# Reading the interface of a minibinder for GPN-loop GTPase 2

The target is a fungal GPN-loop GTPase 2: MGFGQAVVGPPGSGKTTYCWGLQQYFKAISRPILVVNLDPAADQLSYEAAIDIRELIRLEEVMEFHRLGPNGSILFCLEFLEKNFDWFSEKLAALTSPSSTSYSSAAPGPSSPSATPAEEIDYIVLDLPGQVEISTDHESLKNVLHKLEKLDWRLAVVQLTDSTHIVDPIKYISIVLLNLKTMLHLGLPQVNVLTKIDLLKHFNEDFKLKLEFYTDVQDLSYLLPMLENQISPKFTNLNKAIIELIEDFNLVGFESLCVEDKSSMTRLILTIDKALGYYPSHRPSLTNDRSRPLNPECAPPGGEKGTGERDAMSIDGELGSSSGLLSEIQERWIDYPELYDQFQRQLWADESELVLQRASQLNQINAIQQNKQQP

The starting design is a 66-residue minibinder: MFYFFLHLNLKKMDEDEKKRMMFLLDKVYDIYVNGDDDVSDEDIDELIKMLKELRFILRRSRERYR

Predicted complex (target, then binder):
């Protein structure tokens, strides 16, 4: 069972920077991932690509040979990838299979197996082309992702949008609709992300509403007067109807991100892992500074009901029957889903603090090494 | 946010329902991005009717999921 993010977003949304940030984050917690470039228009990548579509097909050659513009050529490259999926699946199997990884990387594998014996790679990040049509209209990307699911990869879409556009009501609603279109077209679990939230402070005079208004996608009726000023009033009833649909069913919500802020990145990754169904407890924590008995249900079989579930945080000492409390919360979550979600967030937050400590230690080591190498 | 819950509801829509929702979203998106060129009052009324039908479909799908 493998897990993956399919990263989409228009140009300027921070897609490449996000993929680089993920690579640094997972390196800091000693969790191996594969970052895959499937954007044929990529020039210089800031991350190390384990698989790169540019080795299969070159955008510039497609443009010249077929006399296509950039967008048409990108579509051609994705159709070529779809029809040559074996190229991708064979590279992926070579990099993730324990037997193939051991044989094909014998030199690097032997030098590190004593330190990383459980280094099967089960997490991928797909850096996809940013053109809107690819994720909303055309079948090639959808078919490639579907083929990956058939190879037992569980995927979630991560759609990035530059948050500075939300100050314009038409652009904000367009972003909401675009995210809905992607969700319907790809048919995968999707996390929608407003990036570069640190830049919103430069729009204070135009930014009349709290960020939560935009991320929670509620009370959109406040936008109706502004929409009527920007488009013909003959659309007033249509505007109301689409806003009511979006609100009534909570069709869209946004997470926020500042890639340079490690806590922001950690919170987002936890949300994405929840959408993927990935839980840290199915991998023993190597850096849990709160010692747990080595006998918990995550190690040997024979776990007790209610006693083996992530009881590390329930050891805040309350009541001494923390495993029973967790079961009671789970049984009642139908009536109080927010309480269950708060409890799950606490479990993930404790693990993320360890991740942040590791990232800080790595950053400090890198800064010392860079100072020694300054000219 | 309940990203997996929304995904499950959309996945349970049949293909005709998904096509109708996508058609609706495409039309509304074009109005917001490209402006209000020659869209007739009849077209607007039809889009509103389709939105009401889609709300019914989504309400029924949500209740089945519970």
């Amino acid at each position: 069972m493998g897990f993956g993010q399919a990263v989409v977003g228009p140009p300027g949304s921070g897609k490449t920077t996000y993929c680089w940030g993920l690579q640094q984050y997972f390196k800091a917690i000693s969790r191996p991932i594969l970052v895959v470039n499937l954007d044929p228009a990529a020039d210089q990548l800031s991350y190390e690509a384990a698989i790169d579509i540019r080795e299969l097909i070159r955008l510039e050659e497609v443009m010249e040979f077929h006399r296509l513009g950039p967008n048409g050529s990108i579509l051609f490259c994705l159709e070529f990838l779809e029809k040559n999926f074996d190229w991708f699946s064979e590279k992926l199997a070579a990099l993730t299979s324990p037997s193939s990884t051991s044989y094909s990387s014998a030199a690097p594998g032997p030098s590190s197996p004593s330190a990383t014996p459980a280094e099967e790679i089960d997490y991928i990040v797909l850096d996809l082309p940013g053109q809107v049509e690819i994720s909303t209209d055309h079948e090639s990307l959808k078919n490639v992702l579907h083929k990956l699911e058939k190879l037992d990869w569980r995927l979630a879409v991560v759609q990035l949008t530059d948050s500075t556009h939300i100050v314009d009501p038409i652009k904000y609603i367009s972003i909401v609709l675009l995210n809905l279109k992607t969700m319907l077209h790809l048919g995968l679990p999707q996390v929608n992300v407003l990036t570069k939230i640190d830049l919103l402070k430069h729009f204070n005079e135009d930014f009349k509403l709290k960020l939560e208004f935009y991320t929670d996608v509620q009370d959109l009726s406040y936008l109706l007067p502004m929409l009527e000023n920007q488009i013909s009033p003959k659309f007033t009833n249509l505007n109301k109807a689409i806003i009511e649909l979006i609100e009534d069913f909570n069709l869209v919500g946004f997470e926020s991100l500042c890639v340079e802020d490690k806590s922001s990145m950690t919170r987002l990754i936890l949300t994405i892992d929840k959408a993927l169904g990935y839980y840290p407890s199915h991998r023993p924590s190597l850096t849990n500074d709160r010692s747990r008995p080595l006998n918990p249900e995550c190690a040997p079989p024979g776990g007790e009901k209610g006693t083996g579930e992530r009881d590390a945080m329930s050891i805040d000492g309350e009541l001494g029957s923390s495993s029973g409390l967790l079961s009671e919360i789970q049984e009642r979550w139908i009536d109080y889903p927010e309480l269950y979600d708060q409890f799950q967030r606490q479990l993930w937050a404790d693990e993320s603090e360890l991740v942040l400590q590791r990232a800080s230690q790595l950053n400090q080591i890198n800064a010392i090494q860079q100072n020694k190498q300054q000219p | 946010m309940f990203y997996f819950f929304l995904h499950l509801n959309l996945k349970k829509m049949d293909e005709d329902e998904k096509k109708r929702m996508m058609f609706l979203l495409d039309k509304v998106y074009d109005i917001y991005v490209n402006g209000d060129d020659d869209v007739s009052d009849e077209d607007i009324d039809e889009l509103i009717k389709m939105l009401k039908e889609l709300r019914f479909i989504l309400r029924r799908s949500r209740e089945r999921y519970r």

The site is a largely helical surface of the target. Leu177, Leu180, Met183, Leu184, Phe235, Leu238, Ile242, Leu245 and Phe249 make it hydrophobic, while Lys181, Glu244 and Asp248 supply charges. The binder covers it with three helices and the loop joining the second to the third.

All structures here are computed, and every change in binding reflects a prediction about the interface rather than a measurement. Each mutant is built from, and compared with, the best design so far: the incumbent.

## Glutamine in place of Leu25, tryptophan in place of Leu51

If these two substitutions are made, binding is predicted to be poorer, so the starting design stays. In the binder's second helix, Leu25 rests against the target's Leu180 and Lys181; glutamine keeps Lys181 but trades Leu180 for Leu184. In the third helix, the bulkier Trp51 keeps the target's Ile242 but trades Ala241 for Leu245. Added polarity or added bulk could each disturb this hydrophobic surface, and the pair cannot separate them.

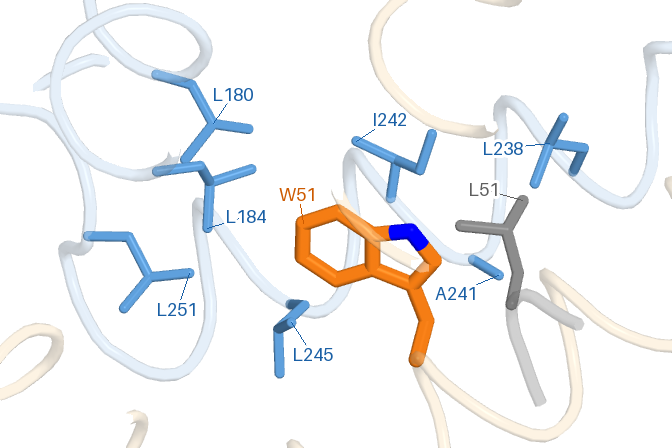
Tryptophan in place of Leu51 near the target's Ala241, Ile242 and Leu245, with the old side chain gray, the new one orange and target residues blue. Here and below, any dashes link polar atoms that lie close in one sampled model; the discussion ignores those that don't recur across predictions.

## Serine in place of Lys12

This substitution may render the binder more potent, by prediction, and the mutant becomes the incumbent. Neither lysine nor serine at this first-helix position makes steady contact with the target, and the binder's Tyr3 actually loses its hydrogen bond to the target's Glu255. The contacts do not explain the gain.

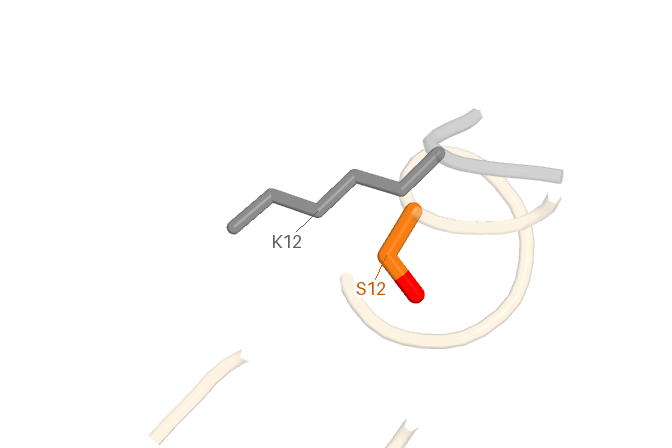
Serine in place of Lys12, with no target residue near enough to draw.

## Glutamine in place of Leu25

In this variant, predicted recognition of the target is far poorer, and the substitution is dropped. Gln25 keeps leucine's contacts with the target's Leu180 and Lys181, adds Leu184 and hydrogen-bonds to the backbone of Leu177. Meanwhile the binder's Met22 loses its packing against Lys181 and Leu184. One hydrogen bond probably cannot repay the cost of stripping water from an amide in such nonpolar surroundings.

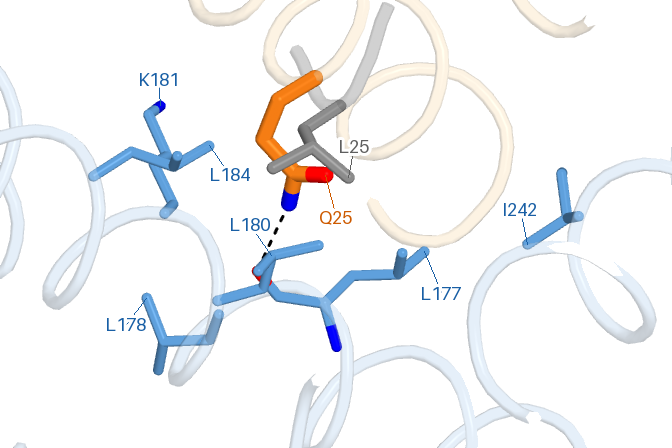
Glutamine in place of Leu25 among the target's Leu177, Leu180, Lys181 and Leu184.

## Serine in place of Met1, lysine in place of Arg59

With both substitutions, binding is expected to be better, and this mutant takes over as incumbent. At the binder's N-terminus, Met1 only grazes the target's Glu255, whereas Ser1 settles against Lys274. In the third helix, Lys59 keeps arginine's packing on the target's Phe249 but gives up its salt bridge to Asp248. That bridge appears dispensable, though neither substitution can claim the gain alone.

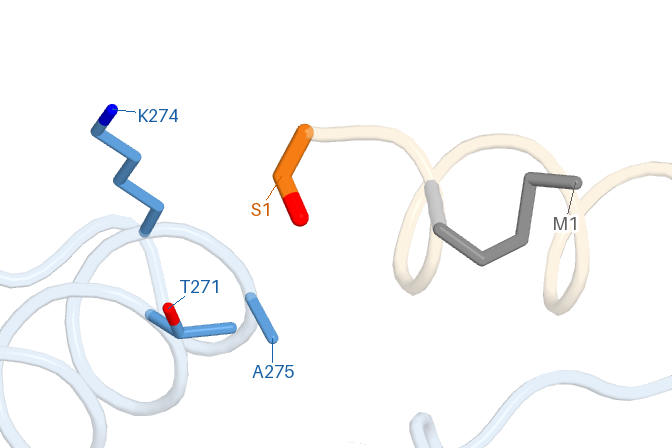
Serine in place of Met1 beside the target's Thr271, Lys274 and Ala275, with the old binder overlaid on the new pose.

## Isoleucine in place of Arg55

Isoleucine leaves the binder about equally potent in the prediction, so the incumbent stands. Arg55, in the third helix, forms salt bridges with the target's Glu244 and Asp248 and lies against Leu245. Ile55 loses the bridges but packs on Glu244, Leu245 and Phe249, while the binder's Lys59 now pairs with Glu244. The new packing and the replacement bridge may offset the loss.

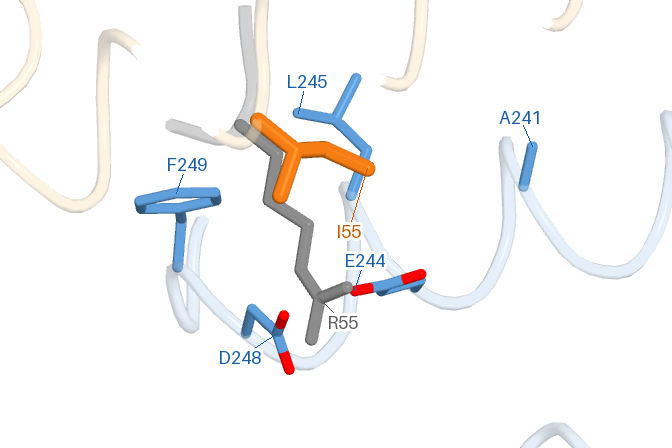
Isoleucine in place of Arg55 near the target's Glu244, Leu245, Asp248 and Phe249.

## Threonine in place of Asp36

In the threonine variant, computed recognition is about equal to the incumbent's, and aspartate stays. Either residue in this binder loop merely brushes the target's Phe235, so the charge here seems to matter little.

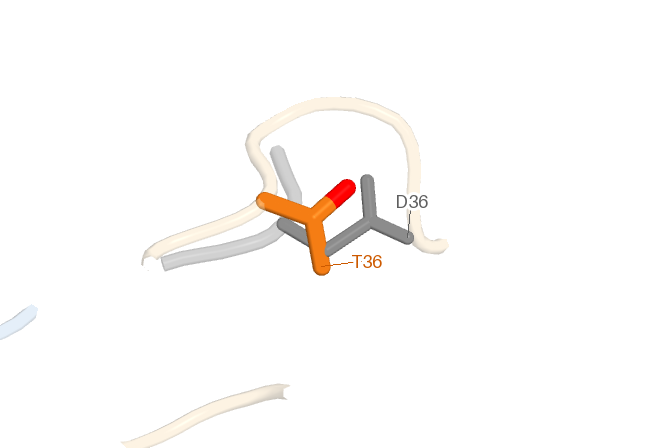
Threonine in place of Asp36, with no target residue close enough to show.

## Aspartate in place of Val39

If this substitution is made, predicted binding is far poorer, and valine is retained. Val39, in the same loop, packs on the target's Phe235 and hydrogen-bonds through its backbone to Lys234. Aspartate preserves the backbone bond but loses the packing. A carboxylate is a poor partner for an aromatic face, which suggests that the valine side chain helps anchor the loop.

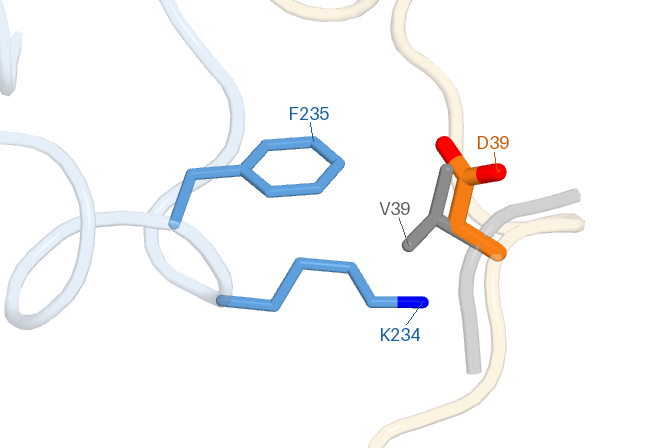
Aspartate in place of Val39 beside the target's Lys234 and Phe235.

## Histidine in place of Tyr29

Histidine is expected to leave potency about the same, and it is not adopted. From the second helix, Tyr29 spans the target's Ser174, Leu177, Leu178 and Lys181. The smaller ring reaches only Ser174 and Leu177, which may be enough here.

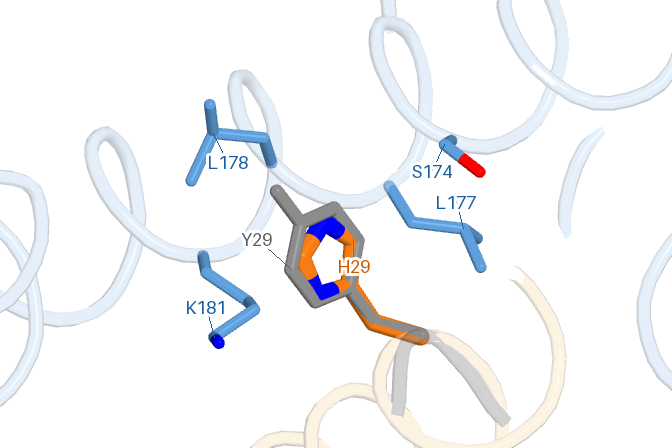
Histidine in place of Tyr29 near the target's Ser174, Leu177, Leu178 and Lys181, with the old binder overlaid on the new pose.

## Methionine in place of Leu58, glutamine in place of Arg66

In this variant, modelled recognition is poorer, so neither substitution is kept. Met58 packs from the third helix on the target's Phe249, as leucine does, and the binder's last residue has no steady contact in either form. Farther off, the binder's Tyr32 loses touch with the target's Ile231. These contacts offer no clear cause.

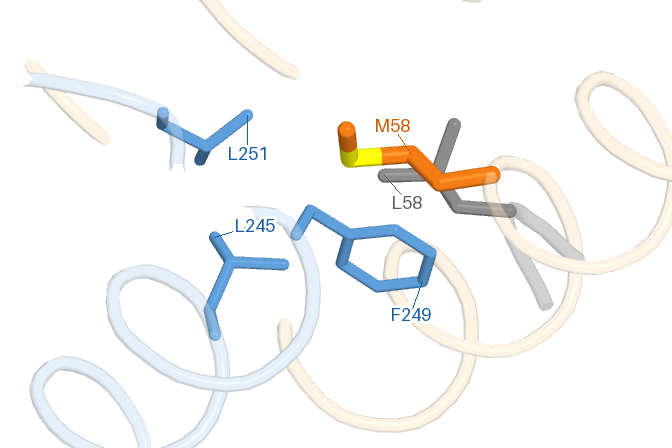
Methionine in place of Leu58 near the target's Leu245, Phe249 and Leu251.

## Isoleucine in place of Val28, leucine in place of Arg55

With this pair, binding is predicted to be poorer, and the incumbent holds. Ile28, in the second helix, meets the same target residues as valine: Leu177, Leu238 and Ile242. Leu55 packs much as Ile55 does and likewise loses the salt bridges, this time with no replacement from the binder's Lys59. Crowding at position 28 or the uncompensated loss at 55 could be responsible.

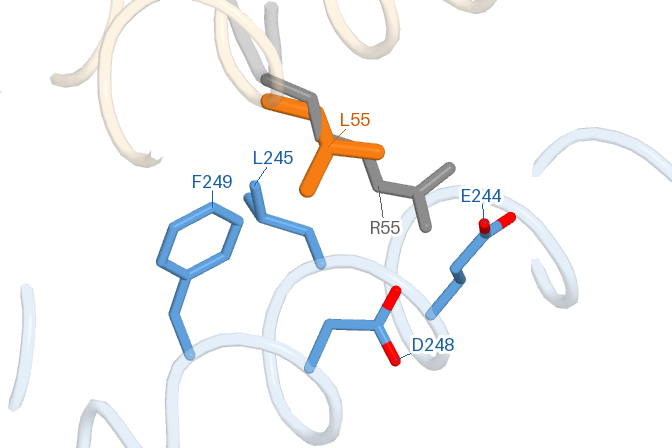
Leucine in place of Arg55 near the target's Glu244, Leu245, Asp248 and Phe249, with the old binder overlaid on the new pose.

## Phenylalanine in place of Leu25

Phenylalanine is predicted to render the binder far less potent, so leucine remains. The ring keeps the target's Leu180 and Lys181 and also reaches Leu177, Leu184, Ile242 and Leu245, while the binder's Tyr32 loses contact with Ile170. Touching more residues need not mean fitting better. Taken with glutamine, this suggests that the position needs a side chain both nonpolar and modest in size.

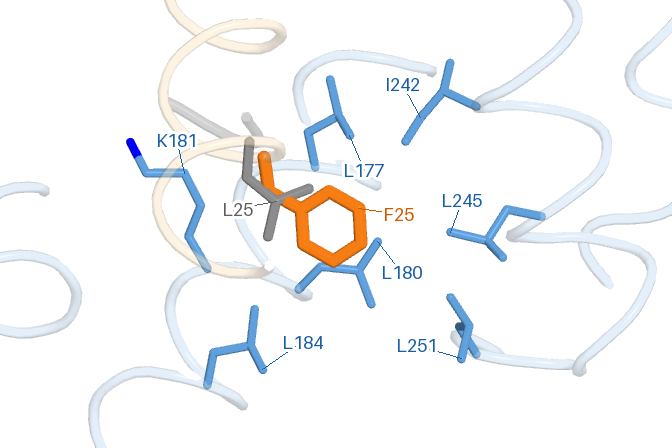
Phenylalanine in place of Leu25 amid the target's Leu177, Leu180, Lys181, Leu184, Ile242 and Leu245.

## Tyrosine in place of His7, serine in place of Asp14

In this variant, predicted recognition roughly matches the incumbent's, and neither substitution is carried forward. Tyr7, in the first helix, keeps histidine's packing on the target's Leu188 and Pro189 and adds Gly187. Binder position 14, in a loop, has no steady contact before or after. The target loop seems to accommodate either ring.

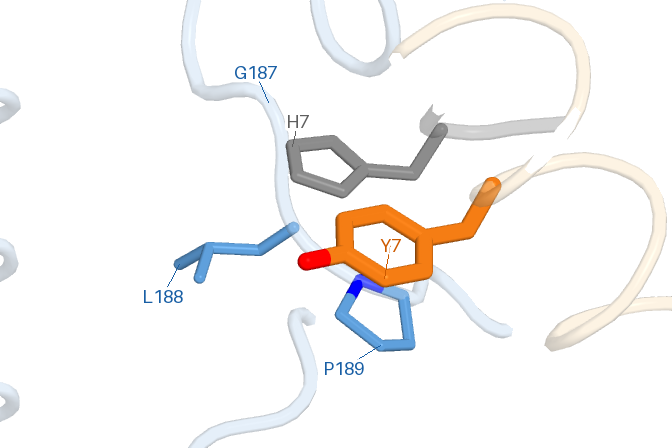
Tyrosine in place of His7 against the target's Gly187, Leu188 and Pro189.

## Valine in place of Met21, glutamine in place of Ile48

If both substitutions are made, binding is expected to be poorer, leaving the incumbent unchanged. In the second helix, Met21 bridges the target's Leu184 and Leu245; the shorter valine reaches only Leu184. In the third, Ile48 packs on the target's Asn237 and Leu238, which glutamine scarcely touches. The binder's Arg55 also loses its bridge to Glu244. Thinner packing is a plausible cause, but the blame cannot be divided.

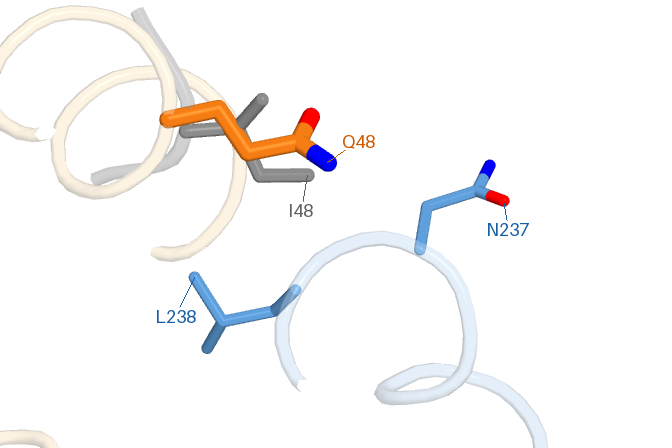
Glutamine in place of Ile48 beside the target's Asn237 and Leu238, with the old binder overlaid on the new pose.

## What the target wants from a binder

The best design carries serine in place of Met1, serine in place of Lys12 and lysine in place of Arg59. It is predicted to bind far better than the start, with a confidently modelled interface.

Its sequence is: SFYFFLHLNLKSMDEDEKKRMMFLLDKVYDIYVNGDDDVSDEDIDELIKMLKELRFILKRSRERYR

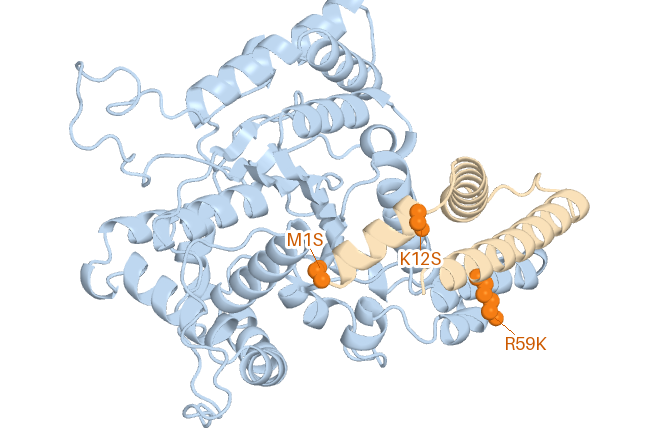
The final complex, with the target pale blue, the binder pale orange and the side chains that differ from the start as orange spheres.

The predictions favor well-fitted nonpolar side chains, most clearly the binder's Leu25 against the target's Leu180 and Lys181, and Val39 against Phe235. The binder's Met21, Val28, Ile48, Leu51 and Leu58 extend this hydrophobic face and are best left alone, although the evidence for each comes from paired substitutions. Its Tyr32, never varied, packs on the target's Ile173 and Leu177 and hydrogen-bonds to Asn239.

There is more latitude elsewhere in the binder: either tested ring at positions 7 and 29, aspartate or threonine at 36, and arginine or isoleucine at 55 with Lys59 nearby. Serine is favored at 12, as is Ser1 together with Lys59. The predictions argue most strongly against polarity or aromatic bulk at position 25 and a negative charge at 39, even when such substitutions bring new contacts.